User: The target is Flavin reductase like domain-containing protein, from the Terrabacteria group.

Target sequence: MNTVPVDAGLFRESLSRWPSGVTIVTTVDAEGRPWGFTASAFTSLSGAPPLILVCLDERADCHPSFMATQRFAVNVLAHDQEDIAVRFATKGADKFAGLPVVTGSEGLPLIEGASMVLQCAAHERLPQGDHVILIGAVLSAEIREAQPLVYYRRTFHRLPAACAAE

Starting minibinder: GKKLSKKTQKKLVAFLEELAAELEALGAEKDKEAVLKKKKAVSNFTGDDVFNLYKNNIGKHPELKAKFIEAMSDLGLIDKSFVQ

Structure prediction before any mutation:
Amino acid sequence: MNTVPVDAGLFRESLSRWPSGVTIVTTVDAEGRPWGFTASAFTSLSGAPPLILVCLDERADCHPSFMATQRFAVNVLAHDQEDIAVRFATKGADKFAGLPVVTGSEGLPLIEGASMVLQCAAHERLPQGDHVILIGAVLSAEIREAQPLVYYRRTFHRLPAACAAE
Amino acid sequence: GKKLSKKTQKKLVAFLEELAAELEALGAEKDKEAVLKKKKAVSNFTGDDVFNLYKNNIGKHPELKAKFIEAMSDLGLIDKSFVQ
Repeated sequence: MNTVPVDAGLFRESLSRWPSGVTIVTTVDAEGRPWGFTASAFTSLSGAPPLILVCLDERADCHPSFMATQRFAVNVLAHDQEDIAVRFATKGADKFAGLPVVTGSEGLPLIEGASMVLQCAAHERLPQGDHVILIGAVLSAEIREAQPLVYYRRTFHRLPAACAAE
Repeated sequence: GKKLSKKTQKKLVAFLEELAAELEALGAEKDKEAVLKKKKAVSNFTGDDVFNLYKNNIGKHPELKAKFIEAMSDLGLIDKSFVQ
């Protein structure tokens, strides 16, 4: 079957209309160097076993490290952490300089203040187009009482205060 | 960090000029001057400049956040943060 894909600009605009949280996905390489990237493409995948996925651009500087690692963390950003989101999305930035991180039980750098953190074993990696799907088996989860950072139409938002009270 | 190609530098200058004009219209003179200073030094523009401009000058202007993120992503300076 010969199909014509959607226009790239329309595709990007259409996907921008799907609101999401914002995650920082972090790992450490064999030399102890931390790596990370910003992802809005995060979802639960399975309850039994407990699986999630995130999508990583194949051109990212951190791509080799995530393809080699056995563990990674997903750090869901709180409403006051949008500058961290921009930092980890920016090529060539010194992502970890001066950033308060905590070493997790799996030896992973965790973003202090994140509203939720998952520490994962690398379960599977599925290259698809210009991204790789990183599937993680969740080993631990921590929840902090903080409003999430929301991403919608390529900018950041927070939930209304009345929504949080519920 | 790699230095930007001359073609990318030209596109960046054009965007920074547009951004400065929008900051002027908002009455944000200090932010406008910061953007114009980076325009004059575009040959040395890096990812740290992207982050610092957002943090110090652009992020406080809700009208400009999306345009800035999209432009930097189009120039290859910000990774896409959602599934494509």

Model: Every structure and outcome here is a computed prediction, not a laboratory measurement.

User: In what direction, if any, would lysine in place of binder Glu70 move binding?

Model: Predicted binding stays about level, so the starting design remains the template. Either side chain rests against target Arg154, suggesting that charge matters little here.

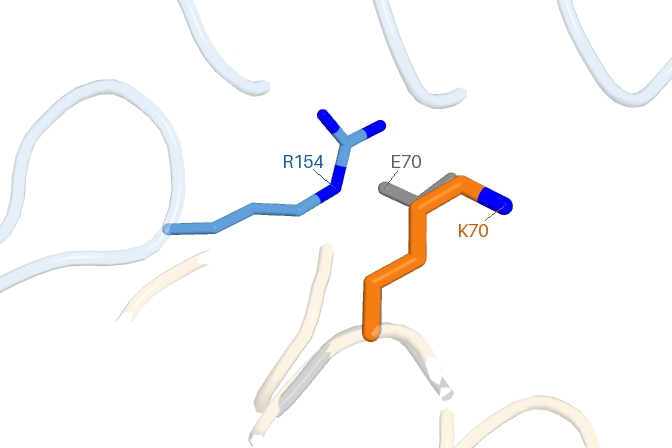
Lysine (orange) in place of Glu70 (gray), beside target Arg154 (blue). Throughout, dashed lines are the polar contacts of just the one model drawn; a bond that most other predictions lack is treated as absent in the text.

User: Before I order leucine in place of binder Tyr54, does it hurt binding?

Model: Yes, predicted binding suffers badly. Tyr54, on helix 3, lies against target Glu82, Val86 and Phe156 and hydrogen-bonds to that glutamate. The leucine variant cannot be placed reliably, perhaps because this patch needs a large ring.

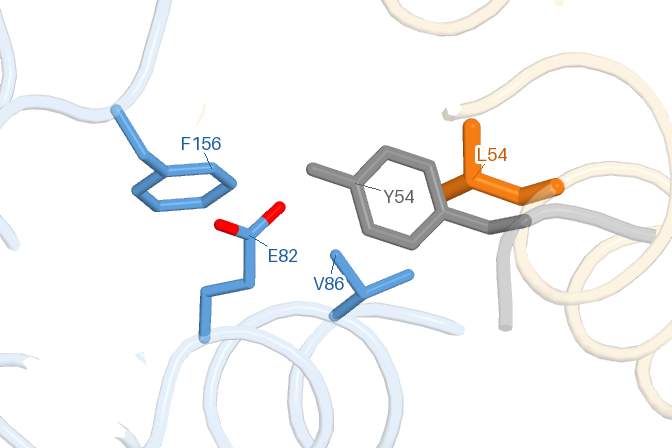
Leucine in place of Tyr54, with target Glu82, Val86 and Phe156.

User: With arginine in place of binder Val50 and tryptophan in place of Val83, would binding suffer?

Model: No, it is expected to hold steady, and the template stays. Arg50 trades valine's contact with target Thr90 for a hydrogen bond to the target's Lys91 backbone. Trp83 reaches target Arg12, whereas valine had no consistent partner.

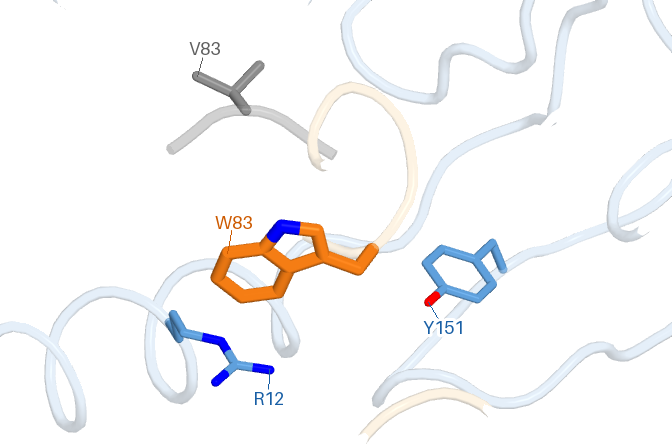
Tryptophan in place of Val83 near target Arg12 and Tyr151, with the old binder overlaid on the new pose.

User: Is valine in place of binder Tyr54, with asparagine in place of Gly59, deleterious?

Model: Yes, the pair is predicted to be deleterious. Val54 still touches target Val86 but loses Glu82 and Phe156. Asn59 adds a hydrogen bond to target Asp83, apparently too little to compensate.

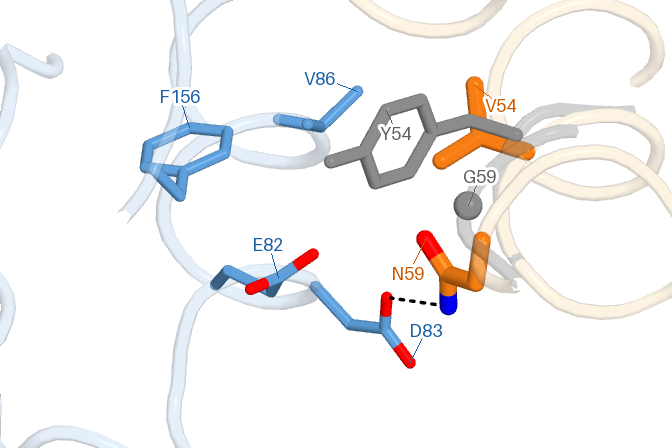
Valine in place of Tyr54 and asparagine in place of Gly59, with target Glu82, Asp83, Val86 and Phe156.

User: Which way would tryptophan in place of binder Tyr54, with leucine in place of Met72, move binding?

Model: Upward, by prediction, and this becomes the template. Trp54 still covers target Glu82, Val86 and Phe156, while the hydrogen bond shifts from Glu82 to Asp83. Binder position 72 has no lasting target contact either way. The broader ring plausibly suits this partly hydrophobic patch, though neither mutation is tested alone.

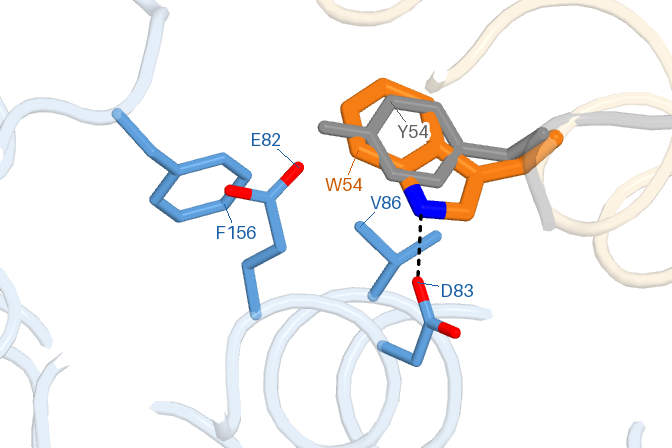
Tryptophan in place of Tyr54, with target Glu82, Asp83, Val86 and Phe156.

User: Before I order lysine in place of Glu70 on this template, does it hurt?

Model: No, it is modelled as essentially neutral again and is not kept. Contact with target Arg154 persists, while binder Lys80 comes near the similarly charged target Arg12.

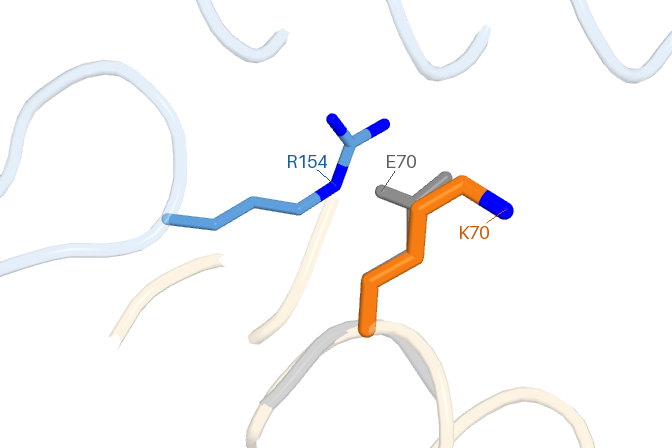
Lysine in place of Glu70, beside target Arg154.

User: With arginine in place of binder Lys39, would binding suffer?

Model: No, predicted binding holds steady, leaving the template unchanged. This helix 2 position keeps its positive charge, and neither residue consistently reaches the target.

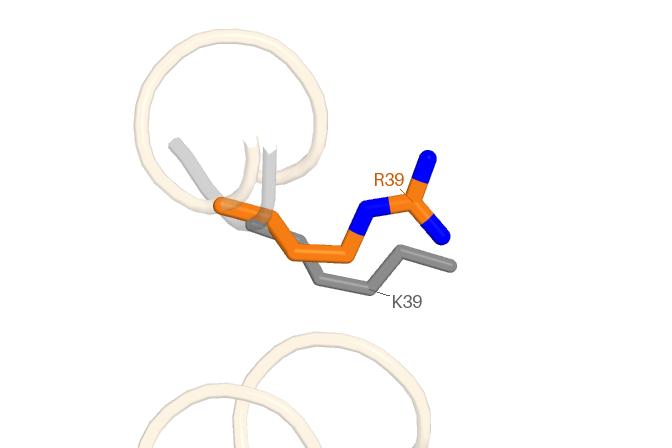
Arginine in place of Lys39, with no target residue nearby.

User: Is proline in place of binder Ile78, with tryptophan in place of Phe82, deleterious?

Model: Yes, computed binding weakens. In the binder's tail loop, Ile78 sits against target Ala89, while Phe82 nestles among target Thr38, Ala89, Tyr151 and Phe156 and makes a backbone hydrogen bond to Ser40. Pro78 only grazes target Ala89 and Lys91, and Trp82 only brushes target Ser40. Proline's rigidity or tryptophan's bulk could be responsible.

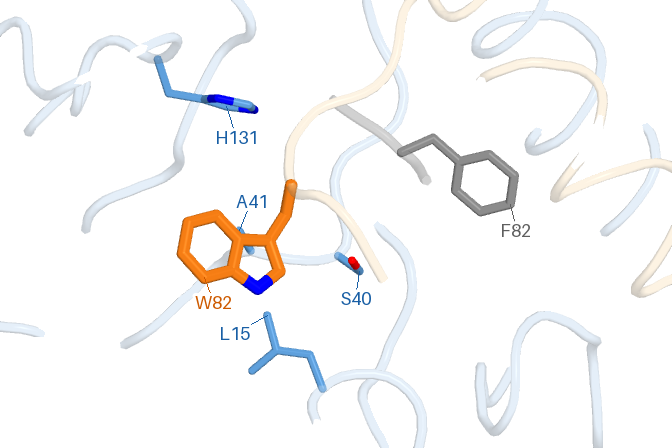
Tryptophan in place of Phe82 near target Leu15, Ser40, Ala41 and His131, with the old binder overlaid on the new pose.

User: In what direction would glutamine in place of binder Gly76, with methionine in place of Val83, move binding?

Model: Predicted binding stays put, as does the template. Gln76 skims target Lys91, just as glycine did. Met83 settles against target Arg154, which valine hardly reached, without evident benefit.

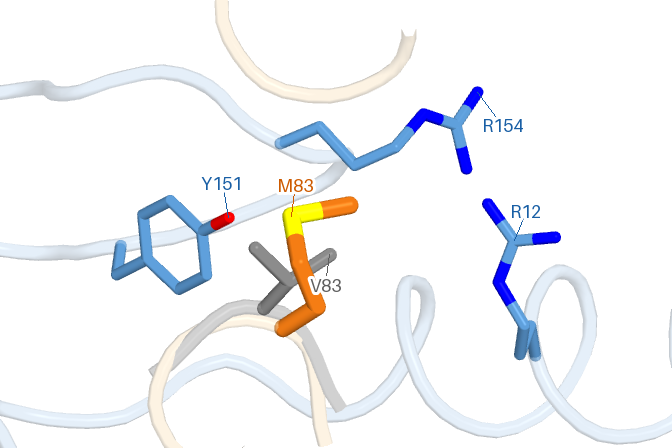
Methionine in place of Val83, with target Arg12, Tyr151 and Arg154.

User: Before I order leucine in place of binder Ile69 with tyrosine in place of Phe82, do they hurt?

Model: Yes, modelled binding suffers. Leu69 retains isoleucine's contact with target Phe156. Tyr82 keeps target Thr38, Ala89 and Phe156 and gains Ala85, but loses Tyr151 and the bond to Ser40. The added hydroxyl may fit this largely nonpolar pocket poorly, although this step cannot separate the mutations.

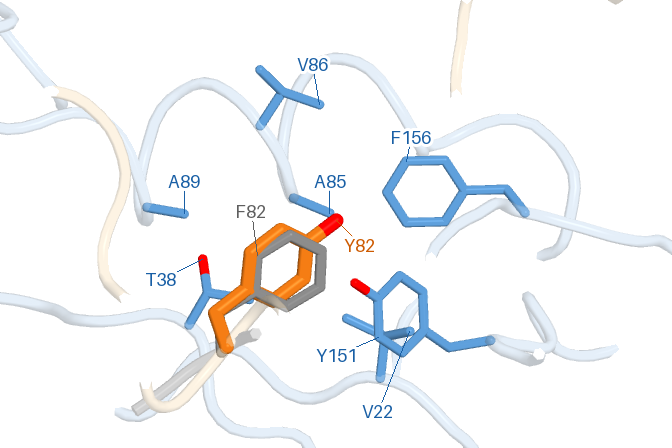
Tyrosine in place of Phe82, with target Thr38, Ala85, Ala89, Tyr151 and Phe156.

User: With histidine in place of both binder Val50 and Trp54, would binding suffer?

Model: Yes, predicted binding suffers severely. Val50 touched target Thr90, and Trp54 spanned target Glu82, Asp83, Val86 and Phe156; now no trustworthy pose emerges. A smaller, more polar ring at 54 may be inadequate, but either mutation could contribute.

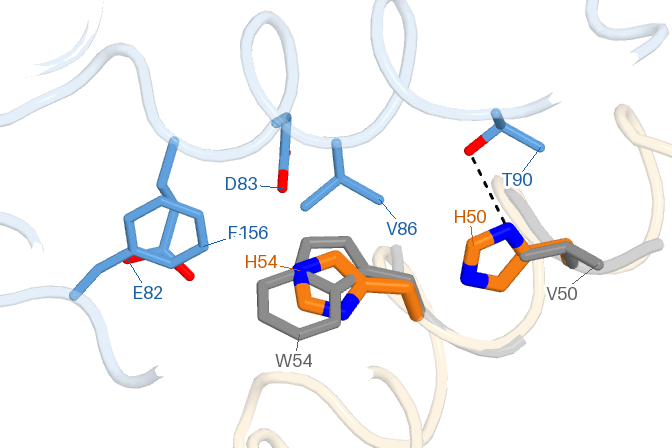
Histidine in place of Val50 and Trp54, with target Glu82, Asp83, Val86, Thr90 and Phe156.

User: Is glutamine in place of binder Glu70 deleterious?

Model: No, it is predicted to be neutral, and Glu70 stays. Glutamine leans on target Arg154 as glutamate does, so negative, positive and uncharged side chains all appear acceptable.

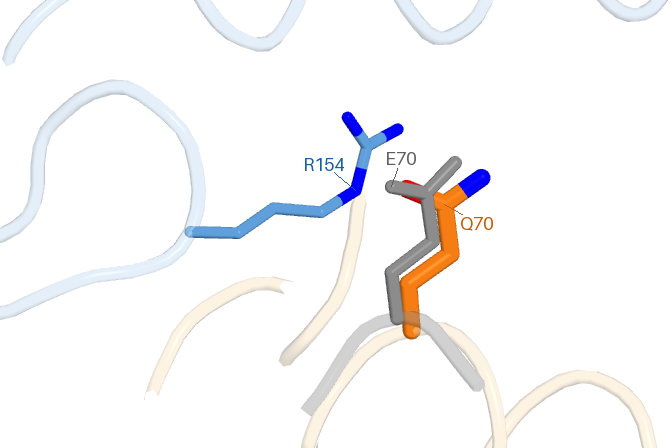
Glutamine in place of Glu70, beside target Arg154.

User: Which way would glutamate in place of binder Phe51 move binding?

Model: Downward, in the prediction. Phe51, on helix 3, lies across target Asp83, Val86 and Arg87. Glutamate keeps only Arg87, forming a salt bridge, and binder Trp54 loses contact with target Glu82. Glutamate's particular fit may be at fault, but the cause is uncertain.

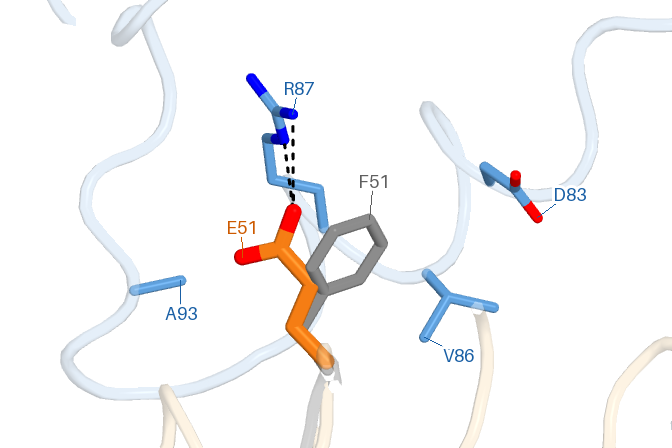
Glutamate in place of Phe51, with target Asp83, Val86, Arg87 and Ala93.

User: Before I order tryptophan in place of binder Ile69, does it hurt?

Model: Yes, expected binding drops sharply. Trp69 exchanges target Phe156 for Val86, Ala89 and a hydrogen bond to Tyr151, while binder Ala66 and Glu70 both lose target Arg154. The bulky ring probably displaces helix 4, outweighing its new contacts.

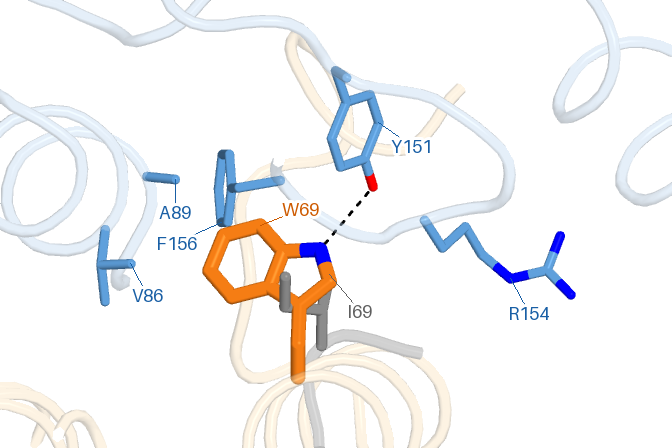
Tryptophan in place of Ile69, with target Val86, Ala89, Tyr151, Arg154 and Phe156.

User: With aspartate in place of binder Phe51, would binding suffer?

Model: No, computed binding holds steady, and the template keeps Phe51. Like glutamate, aspartate gives up target Asp83 and Val86, forms a salt bridge with Arg87, and costs binder Trp54 its contact with target Glu82. The contacts do not explain why the two acids fare differently.

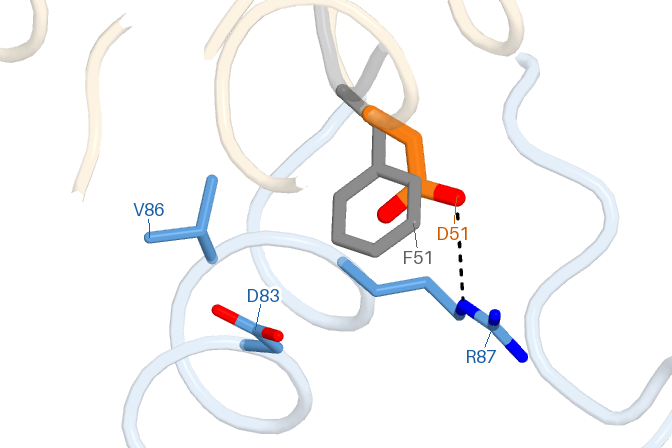
Aspartate in place of Phe51, with target Asp83, Val86 and Arg87.

User: Is leucine in place of binder Phe45 deleterious?

Model: No, it is predicted to be advantageous and joins the template. Neither residue at this loop position steadily touches the target. However, binder Asp48 now meets target Ala93, and binder Ser81 forms a backbone-to-backbone hydrogen bond with target Ser40. The effect is presumably indirect, through how the binder settles.

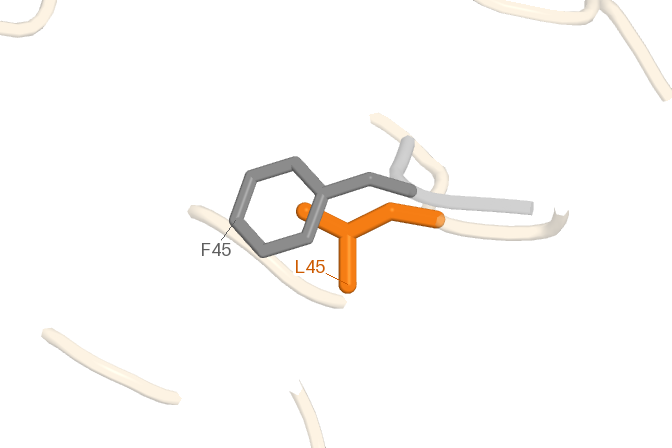
Leucine in place of Phe45, with no target residue nearby.

User: In what direction would aspartate in place of binder Glu22 move binding?

Model: Neither way appreciably, by prediction, so Glu22 stays. The mutation shortens an acidic side chain on helix 1, with no regular target contact before or after.

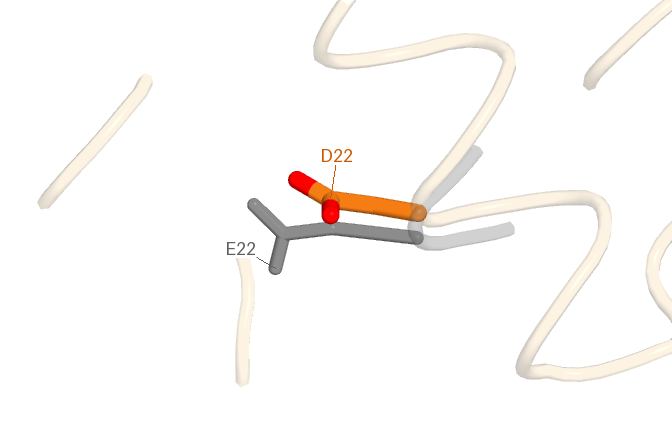
Aspartate in place of Glu22, with no target residue nearby.

User: Which design comes out best?

Model: The one with leucine in place of Phe45, tryptophan in place of Tyr54 and leucine in place of Met72. It is predicted to bind far better than the start, with a confidently modelled interface.

Its sequence: GKKLSKKTQKKLVAFLEELAAELEALGAEKDKEAVLKKKKAVSNLTGDDVFNLWKNNIGKHPELKAKFIEALSDLGLIDKSFVQ

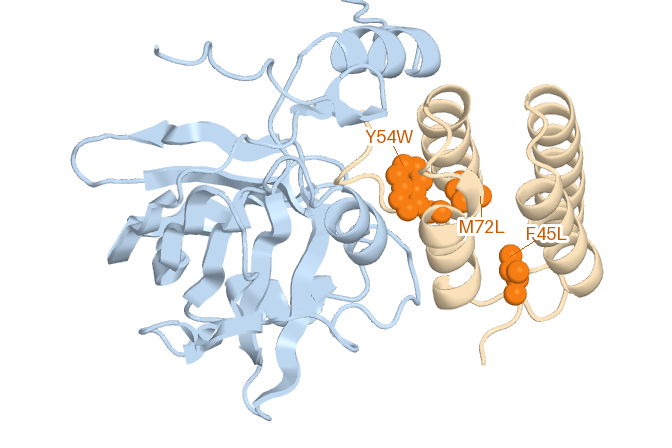
The final complex, with the target pale blue, the binder pale orange and the mutated side chains as orange spheres.

User: What does this target want from a binder?

Model: The predictions favor a large aromatic at binder position 54, covering target Glu82, Val86 and Phe156. Tryptophan, tested alongside Leu72, does best. They also favor a modest aliphatic residue, isoleucine, at binder position 69 against target Phe156, and leucine at binder position 45, outside the direct contacts.

In the tail, they favor keeping Ile78 against target Ala89, and Phe82 among target Thr38, Ala89, Tyr151 and Phe156, though that evidence comes from paired mutations. Backbone hydrogen bonds to target Ser40, Ala89 and Lys91 appear to hold this loop down.

The predictions argue against smaller side chains at binder position 54, tryptophan at 69, glutamate at 51 (though aspartate is tolerated), and probably enlarging Phe82. Changing the charge at binder position 70 or adding contacts from 83 brings no predicted gain in the variants tried.